# Designing a minibinder for a BadM/Rrf2 family regulator

The target is a BadM/Rrf2 family transcriptional regulator from Maribacter, possibly just one domain of it. The site is largely helical, bordered by strands and loops. All structures and binding effects here are computed, not measured.

Target sequence: MEMLSNASKYAINAVLFLALDAHKDRKIGVKEIAAGIDVPVAFLAKLLQNLSRKGVVSSTKGPNGGFYLTEENRLQKLLVVIDHIDGLSKLKECVLGLSSCNSEKPCPMHTLVQPLRKKFLYELSNNSISAFAEKVQKGETFLNY

Starting binder, 70 residues: DDDWEEFLKNNDELREFFDSDEFDEALRNGNPREMEELYREALEAAGLDLGDDEELLDDVIEAAFDYFFR

The predicted pose of the binder on its target:
Amino acid sequence: MEMLSNASKYAINAVLFLALDAHKDRKIGVKEIAAGIDVPVAFLAKLLQNLSRKGVVSSTKGPNGGFYLTEENRLQKLLVVIDHIDGLSKLKECVLGLSSCNSEKPCPMHTLVQPLRKKFLYELSNNSISAFAEKVQKGETFLNY
Amino acid sequence: DDDWEEFLKNNDELREFFDSDEFDEALRNGNPREMEELYREALEAAGLDLGDDEELLDDVIEAAFDYFFR
Repeated sequence: MEMLSNASKYAINAVLFLALDAHKDRKIGVKEIAAGIDVPVAFLAKLLQNLSRKGVVSSTKGPNGGFYLTEENRLQKLLVVIDHIDGLSKLKECVLGLSSCNSEKPCPMHTLVQPLRKKFLYELSNNSISAFAEKVQKGETFLNY
Repeated sequence: DDDWEEFLKNNDELREFFDSDEFDEALRNGNPREMEELYREALEAAGLDLGDDEELLDDVIEAAFDYFFR
């Protein structure tokens, strides 16, 4: 059972890493990010390219270039990052895979799973990249790779 | 690292391949080894001898994205 794809997991890790360490005055290249979050360069490079094209992260080309987050990037909700990678349909699917499962005709697991999903989606839609990063900066949560 | 610009300039067709549907699919599959093999295949076909040198592969990938993309 998988709430997030591997691509979304890597995307969240990369975005939070950049939120902690990268700004327009301190851009970070793909090799340094990859080492920091323990993700192969090949995968991360393509992932960051896609995130940049969708406006999730910012980048500058050239020898003094790299990836970073603007203040506007940092204010994006974490759910937006997931949506750009996976879309939201995976987070709404029946846990048993039944296409007709909903609140009117629930599967046996629906009443257990749906409240957990609603809380997960609520937190992701109401908390920005910067909000999650601030908790890490304060030592309240951790990115231990 | 800085010398990769001449290699990439002489192999501009790599730009289109690195931005192809195969790479998007590998990303969606979430398998870093699939992605690495796509880069390796393309670079070796273009004449680069990567062998087992993972640092060289990483350097070339970073240079390619700096040169072709952002």

The target offers nonpolar surface at Val41, Ala42, Phe43 and Leu47, and positive charges at Lys31, Lys46, Arg53 and Lys61. Each trial mutates the current lead, the best design so far.

## Trial 1: Tyr39His

Q: Binder Tyr39, in helix 4, rests against target Ala42. With Tyr39His, is predicted binding tightened or loosened?

A: Tightened, by the look of it, and this variant becomes the current lead. Histidine still meets Ala42, while binder Phe65 gains target Phe67 and binder Arg70 gains Ser59 and Phe67. The smaller ring may let the binder settle closer.

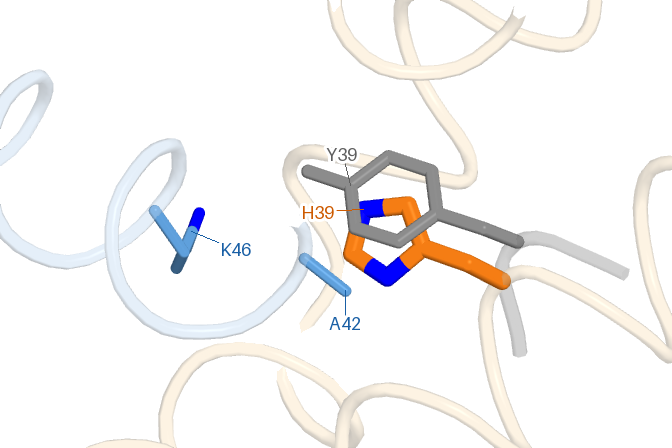
Tyr39His near target Ala42 and Lys46, with the old side chain gray, the new one orange and target residues blue. These views use one predicted model apiece and draw its polar contacts as dashes; the description keeps to bonds found in a majority of the models.

## Trial 2: Glu55Leu

Q: Binder Glu55, in helix 5, has a salt bridge to target Lys31 in the starting design. Does Glu55Leu make the modelled association less stable?

A: Yes, much less stable. Leucine finds no steady partner, and binder Arg70 loses target Ser59 and Phe67. A greasy side chain probably suits this charged neighborhood poorly.

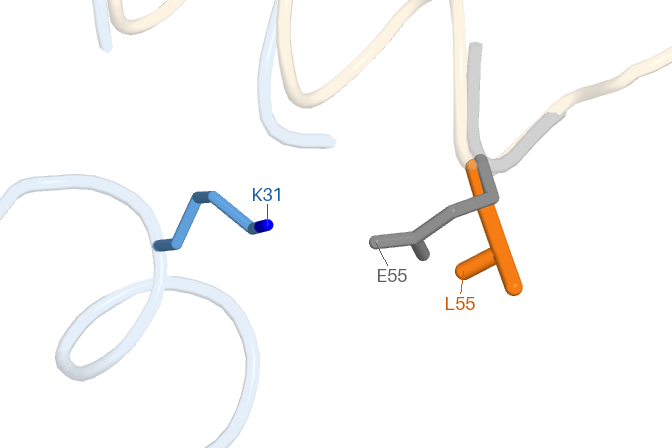
Glu55Leu beside target Lys31.

## Trial 3: Phe23Tyr

Q: Binder Phe23, in helix 3, lies against target Lys46. Is the Phe23Tyr variant predicted to outperform the current lead at binding?

A: No, it underperforms badly. Tyrosine keeps the contact and binder Phe65 also reaches Lys46, but binder Leu27 loses target Asn50, and binder Met35 loses Ala42 and Lys46. The added hydroxyl may disturb a snug nonpolar cluster.

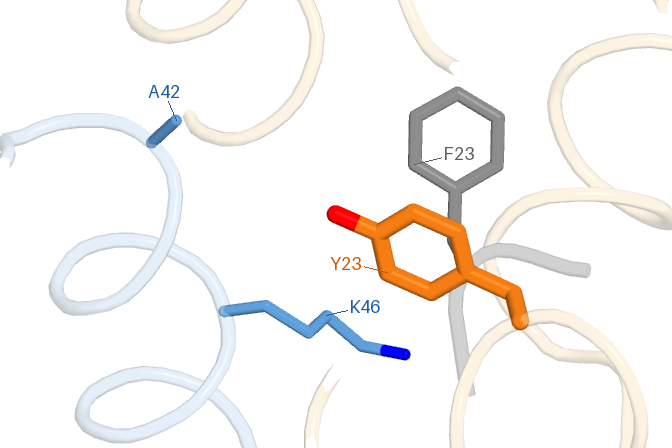
Phe23Tyr with target Ala42 and Lys46.

## Trial 4: Ala45Gln

Q: Binder Ala45, in helix 4, has no steady contact with the target. With Ala45Gln, is predicted binding tightened or loosened?

A: Seemingly neither, so alanine stays. Glutamine makes no lasting contact either, probably because the position lies outside the interface.

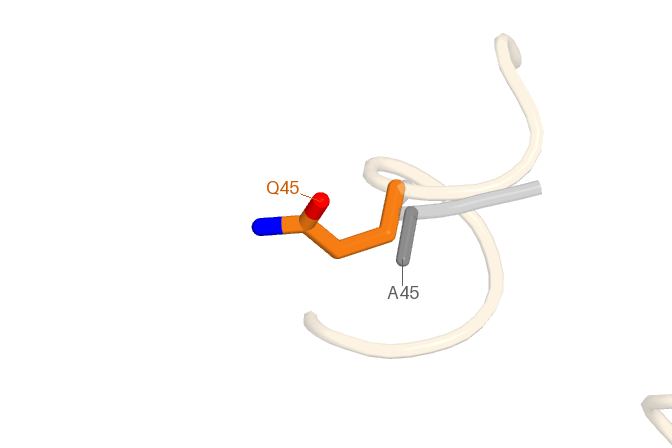
Ala45Gln, with no target residue close enough to draw.

## Trial 5: Glu55Asp

Q: Back at binder Glu55, which starts out paired with target Lys31, does Glu55Asp make the modelled association less stable?

A: No, stability is about the same, and glutamate is kept. Like leucine, aspartate has no steady target contact, so a missing salt bridge cannot alone explain leucine's result. Negative charge or polarity here seems to matter more than the direct pairing.

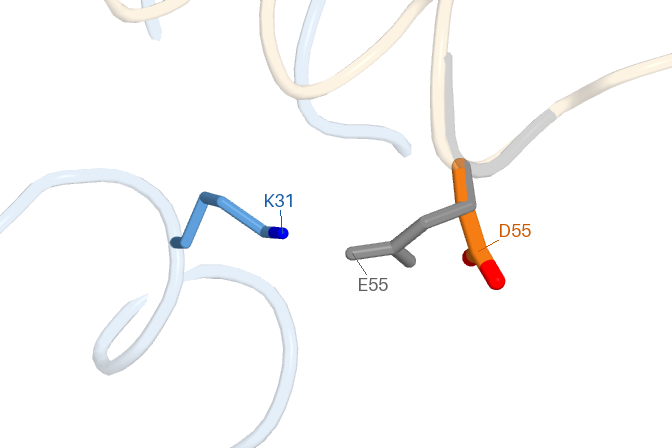
Glu55Asp beside target Lys31.

## Trial 6: Asp19Val

Q: Binder Asp19, in helix 2, forms salt bridges with target Lys46 and Arg53. Is the Asp19Val variant predicted to outperform the current lead?

A: No, it underperforms. Valine only grazes target Lys46 and Gln49, and binder Arg70 slips off Ser59 and Phe67. The likely cost is leaving two positive groups without their acidic partner.

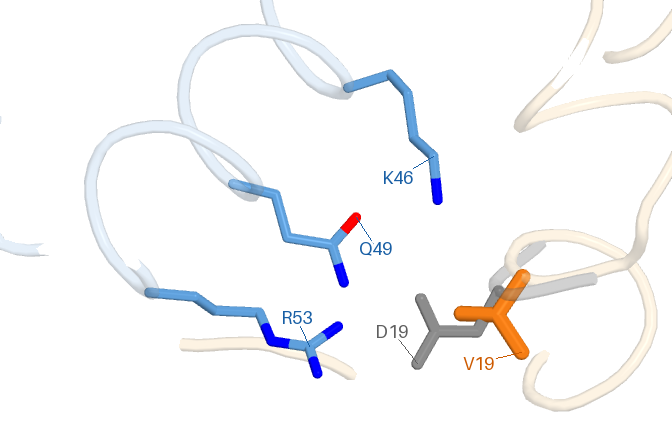
Asp19Val with target Lys46, Gln49 and Arg53.

## Trial 7: Pro32Ile

Q: Binder Pro32, in helix 4, nestles against target Tyr10, Pro40 and Phe43. With Pro32Ile, is predicted binding tightened or loosened?

A: Seemingly neither, and proline remains. Isoleucine touches the same residues, suggesting that this patch of rings wants a nonpolar partner but tolerates different shapes.

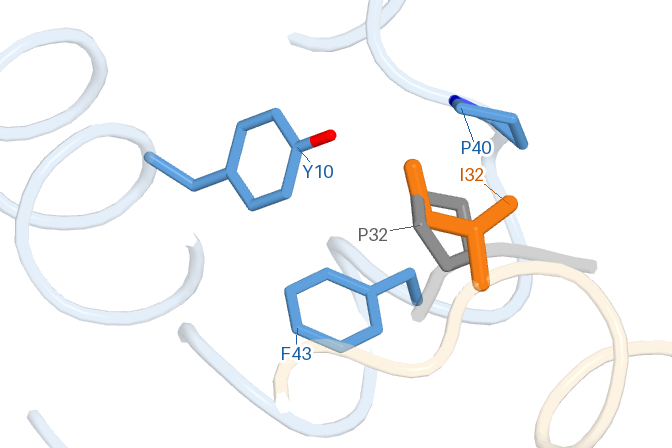
Pro32Ile against target Tyr10, Pro40 and Phe43.

## Trial 8: Phe18Pro

Q: Binder Phe18, in helix 2, hydrogen-bonds to target Lys46 through its backbone. Does Phe18Pro make the modelled association less stable?

A: Yes, it becomes less stable. The backbone bond survives, but neighboring Asp19 loses its salt bridge to Lys46. Removing the aromatic ring, or putting proline in a helix, may shift this segment.

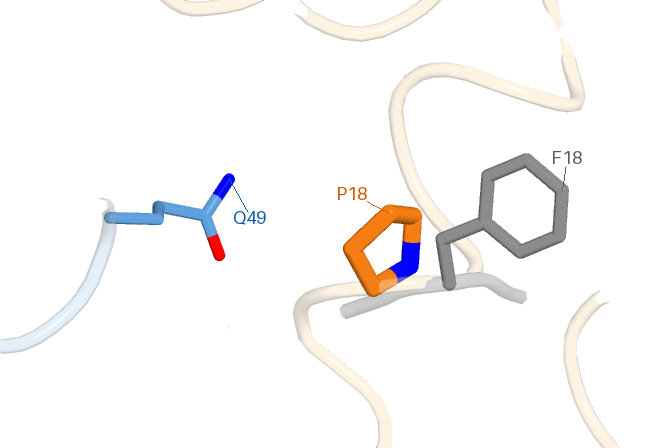
Phe18Pro near target Gln49.

## Trial 9: Asn31Asp

Q: Binder Asn31, in a loop, only brushes target Phe43. Is the Asn31Asp variant predicted to outperform the current lead?

A: No, they perform alike, so the lead is unchanged. Aspartate makes the same faint contact, and its charge apparently finds no partner.

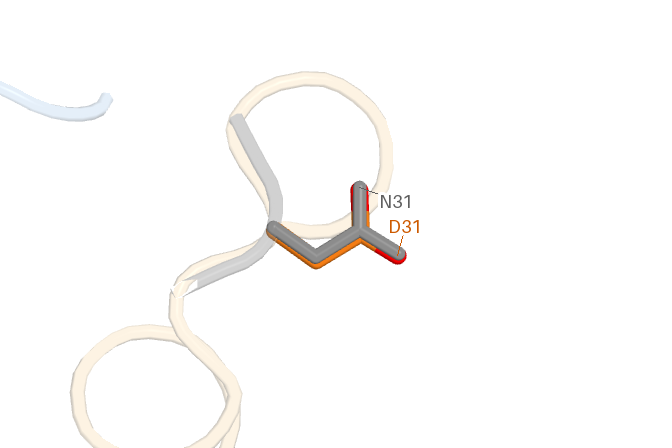
Asn31Asp, with no target residue near enough to show.

## Trial 10: Asp19Lys

Q: Binder Asp19 bridges target Lys46 and Arg53. With Asp19Lys, is predicted binding tightened or loosened?

A: Greatly loosened, by the look of it. Lysine holds no steady contact, binder Asp24 loses its own salt bridge to Lys46, and binder Arg70 leaves target Phe67. Repulsion between like charges would explain why reversing the charge costs more than removing it.

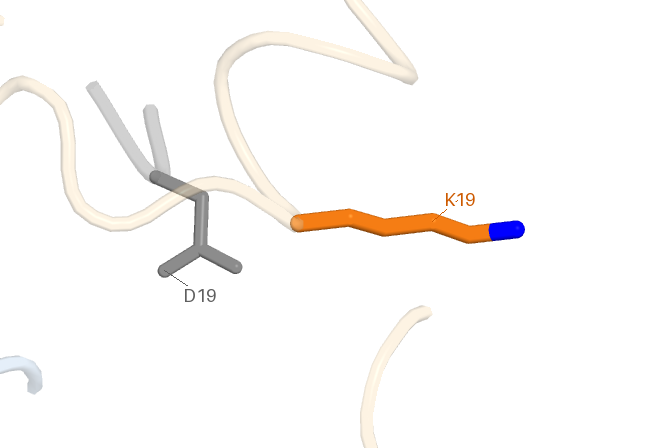
Asp19Lys, with the old binder laid onto the new pose and no target residue close enough to draw.

## Trial 11: Arg70Asp

Q: Binder Arg70, the last residue, lies across target Ser59, Lys61 and Phe67, with a backbone hydrogen bond to Lys61. Does Arg70Asp make the modelled association less stable?

A: Yes, far less stable. Aspartate keeps only a glancing contact with Lys61. Although its charge complements lysine, it is probably too short to cover this surface.

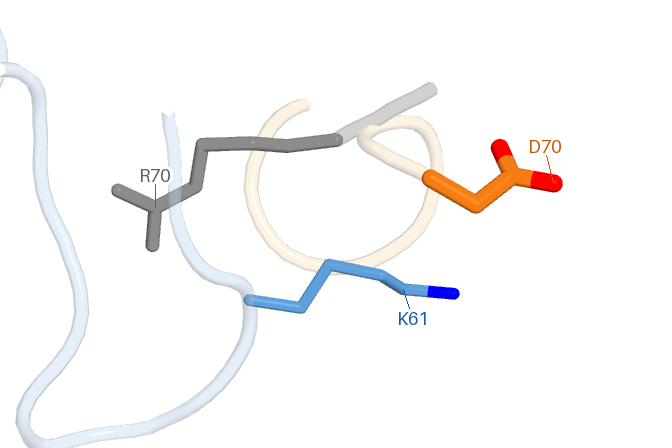
Arg70Asp near target Lys61, with the old binder laid onto the new pose.

## Trial 12: Phe65Asn

Q: Binder Phe65, in helix 5, presses on target Ala45, Gln49 and Phe67. Is the Phe65Asn variant predicted to outperform the current lead?

A: No, it underperforms. Asparagine retains only Ala45, although binder Asp19 gains a hydrogen bond to Gln49. A small amide may fill the space less well than a ring.

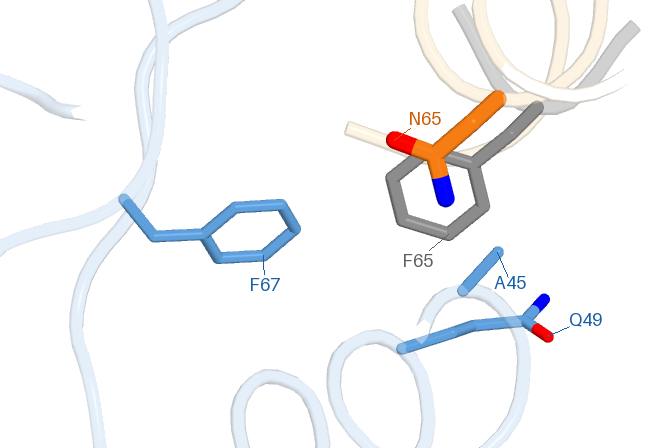
Phe65Asn with target Ala45, Gln49 and Phe67.

## Trial 13: Phe18Ser

Q: Binder Phe18 meets target Lys46 through its backbone. With Phe18Ser, is predicted binding tightened or loosened?

A: Loosened considerably, it appears. The backbone bond again persists, while binder Arg70 loses target Ser59. The contacts explain little, but the serine and proline results together suggest that the phenyl ring supports the binder's own fold.

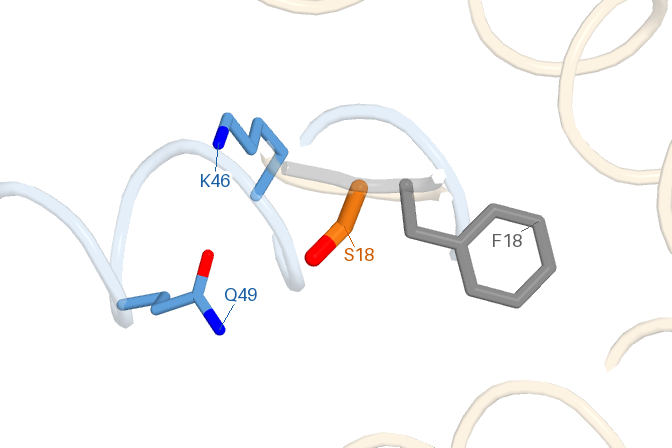
Phe18Ser near target Lys46 and Gln49.

## Trial 14: Phe65His

Q: Binder Phe65 touches target Ala45, Gln49 and Phe67. Does Phe65His make the modelled association less stable?

A: No, it becomes more stable, and this variant is now the current lead. Histidine keeps only Ala45, and binder Asp19 gains a hydrogen bond to Gln49. Asparagine gives the same pattern, so these contacts do not explain the gain. Perhaps a compact polar ring fills the space while suiting its polar surroundings.

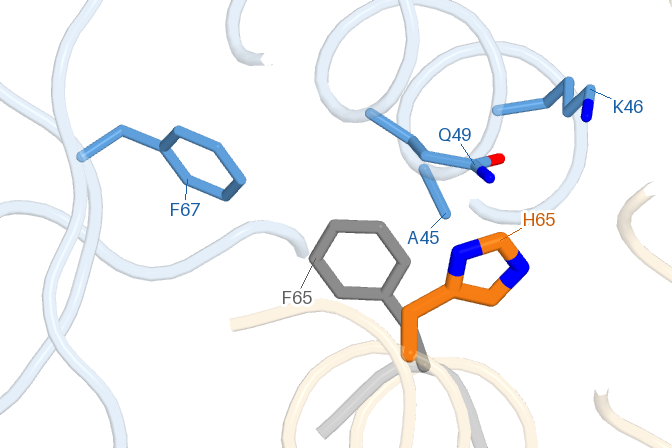
Phe65His with target Ala45, Lys46, Gln49 and Phe67.

## Trial 15: Arg70Gln

Q: Binder Arg70 covers target Ser59, Lys61 and Phe67. Is the Arg70Gln variant predicted to outperform the current lead?

A: No, they perform alike, and arginine stays. Glutamine covers the same residues. Set beside aspartate, this suggests that a longer, non-acidic side chain suffices and positive charge is optional.

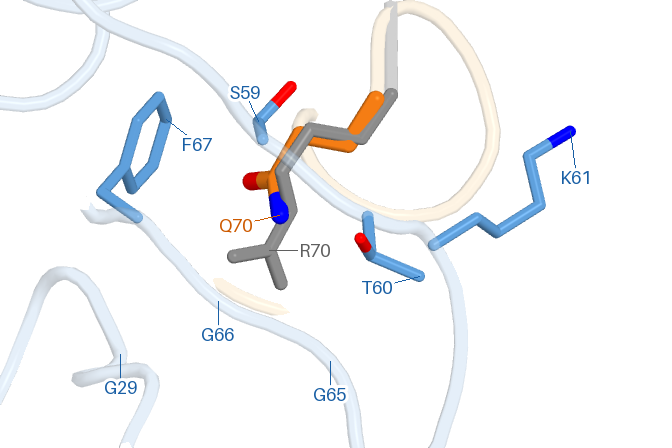
Arg70Gln among target residues including Ser59, Lys61 and Phe67.

## Trial 16: Asp24Glu

Q: Binder Asp24, in helix 3, forms a salt bridge with target Lys46. With Asp24Glu, is predicted binding tightened or loosened?

A: Seemingly neither, so aspartate is retained. Glutamate keeps the bridge and adds a hydrogen bond to target Asn50, while binder His65 now touches Lys46. The shared negative charge likely matters more than these extras.

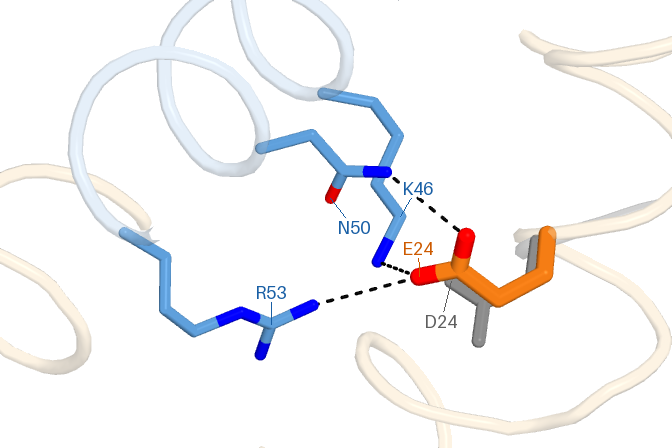
Asp24Glu with target Lys46, Asn50 and Arg53.

## Trial 17: Asn31Asp

Q: Binder Asn31 still just skims target Phe43. With His65 now in place, does Asn31Asp make the modelled association less stable?

A: No, stability is again about the same, and asparagine stays. Aspartate also skims Phe43, consistent with a position on the fringe of the site.

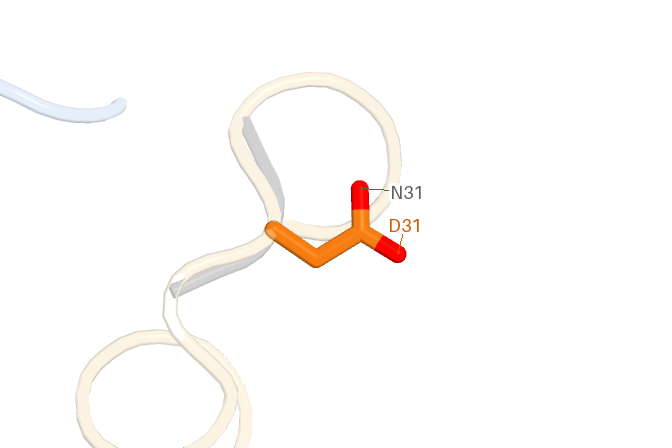
Asn31Asp, with no target residue within drawing distance.

## The final design

The best design overall carries Tyr39His/Phe65His. It is predicted to bind far better than the starting design, through a confidently modelled interface.

Final sequence: DDDWEEFLKNNDELREFFDSDEFDEALRNGNPREMEELHREALEAAGLDLGDDEELLDDVIEAAHDYFFR

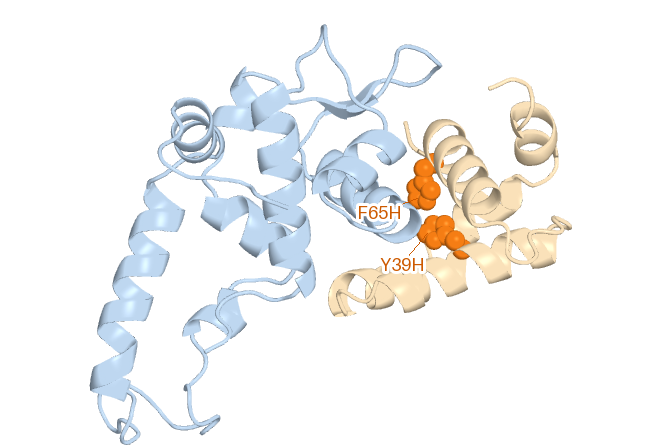
The final complex, with the target pale blue, the binder pale orange and the side chains at Tyr39His/Phe65His as orange spheres.

## What this target wants

The predictions favor acids facing the target's positive charges: binder Asp19 for Lys46 and Arg53, either acid at position 24 for Lys46, and either acid at position 55 near Lys31. Binder Asp59 and Glu62, both untested, also engage Lys31.

The modelled nonpolar center uses binder Phe23, Leu27, Met35, Ile61 and proline or isoleucine at 32, together covering target Tyr10, Val41, Ala42, Phe43, Leu47 and Lys46. Histidine is favored at binder positions 39 and 65, over target Ala42 and Ala45. Arginine or glutamine at 70 covers target Ser59, Lys61 and Phe67, while binder positions 31 and 45 tolerate the swaps tried.

In the binder, the predictions argue against valine or especially lysine at 19, proline or serine in place of Phe18, tyrosine at 23, leucine at 55, asparagine at 65 and aspartate at 70.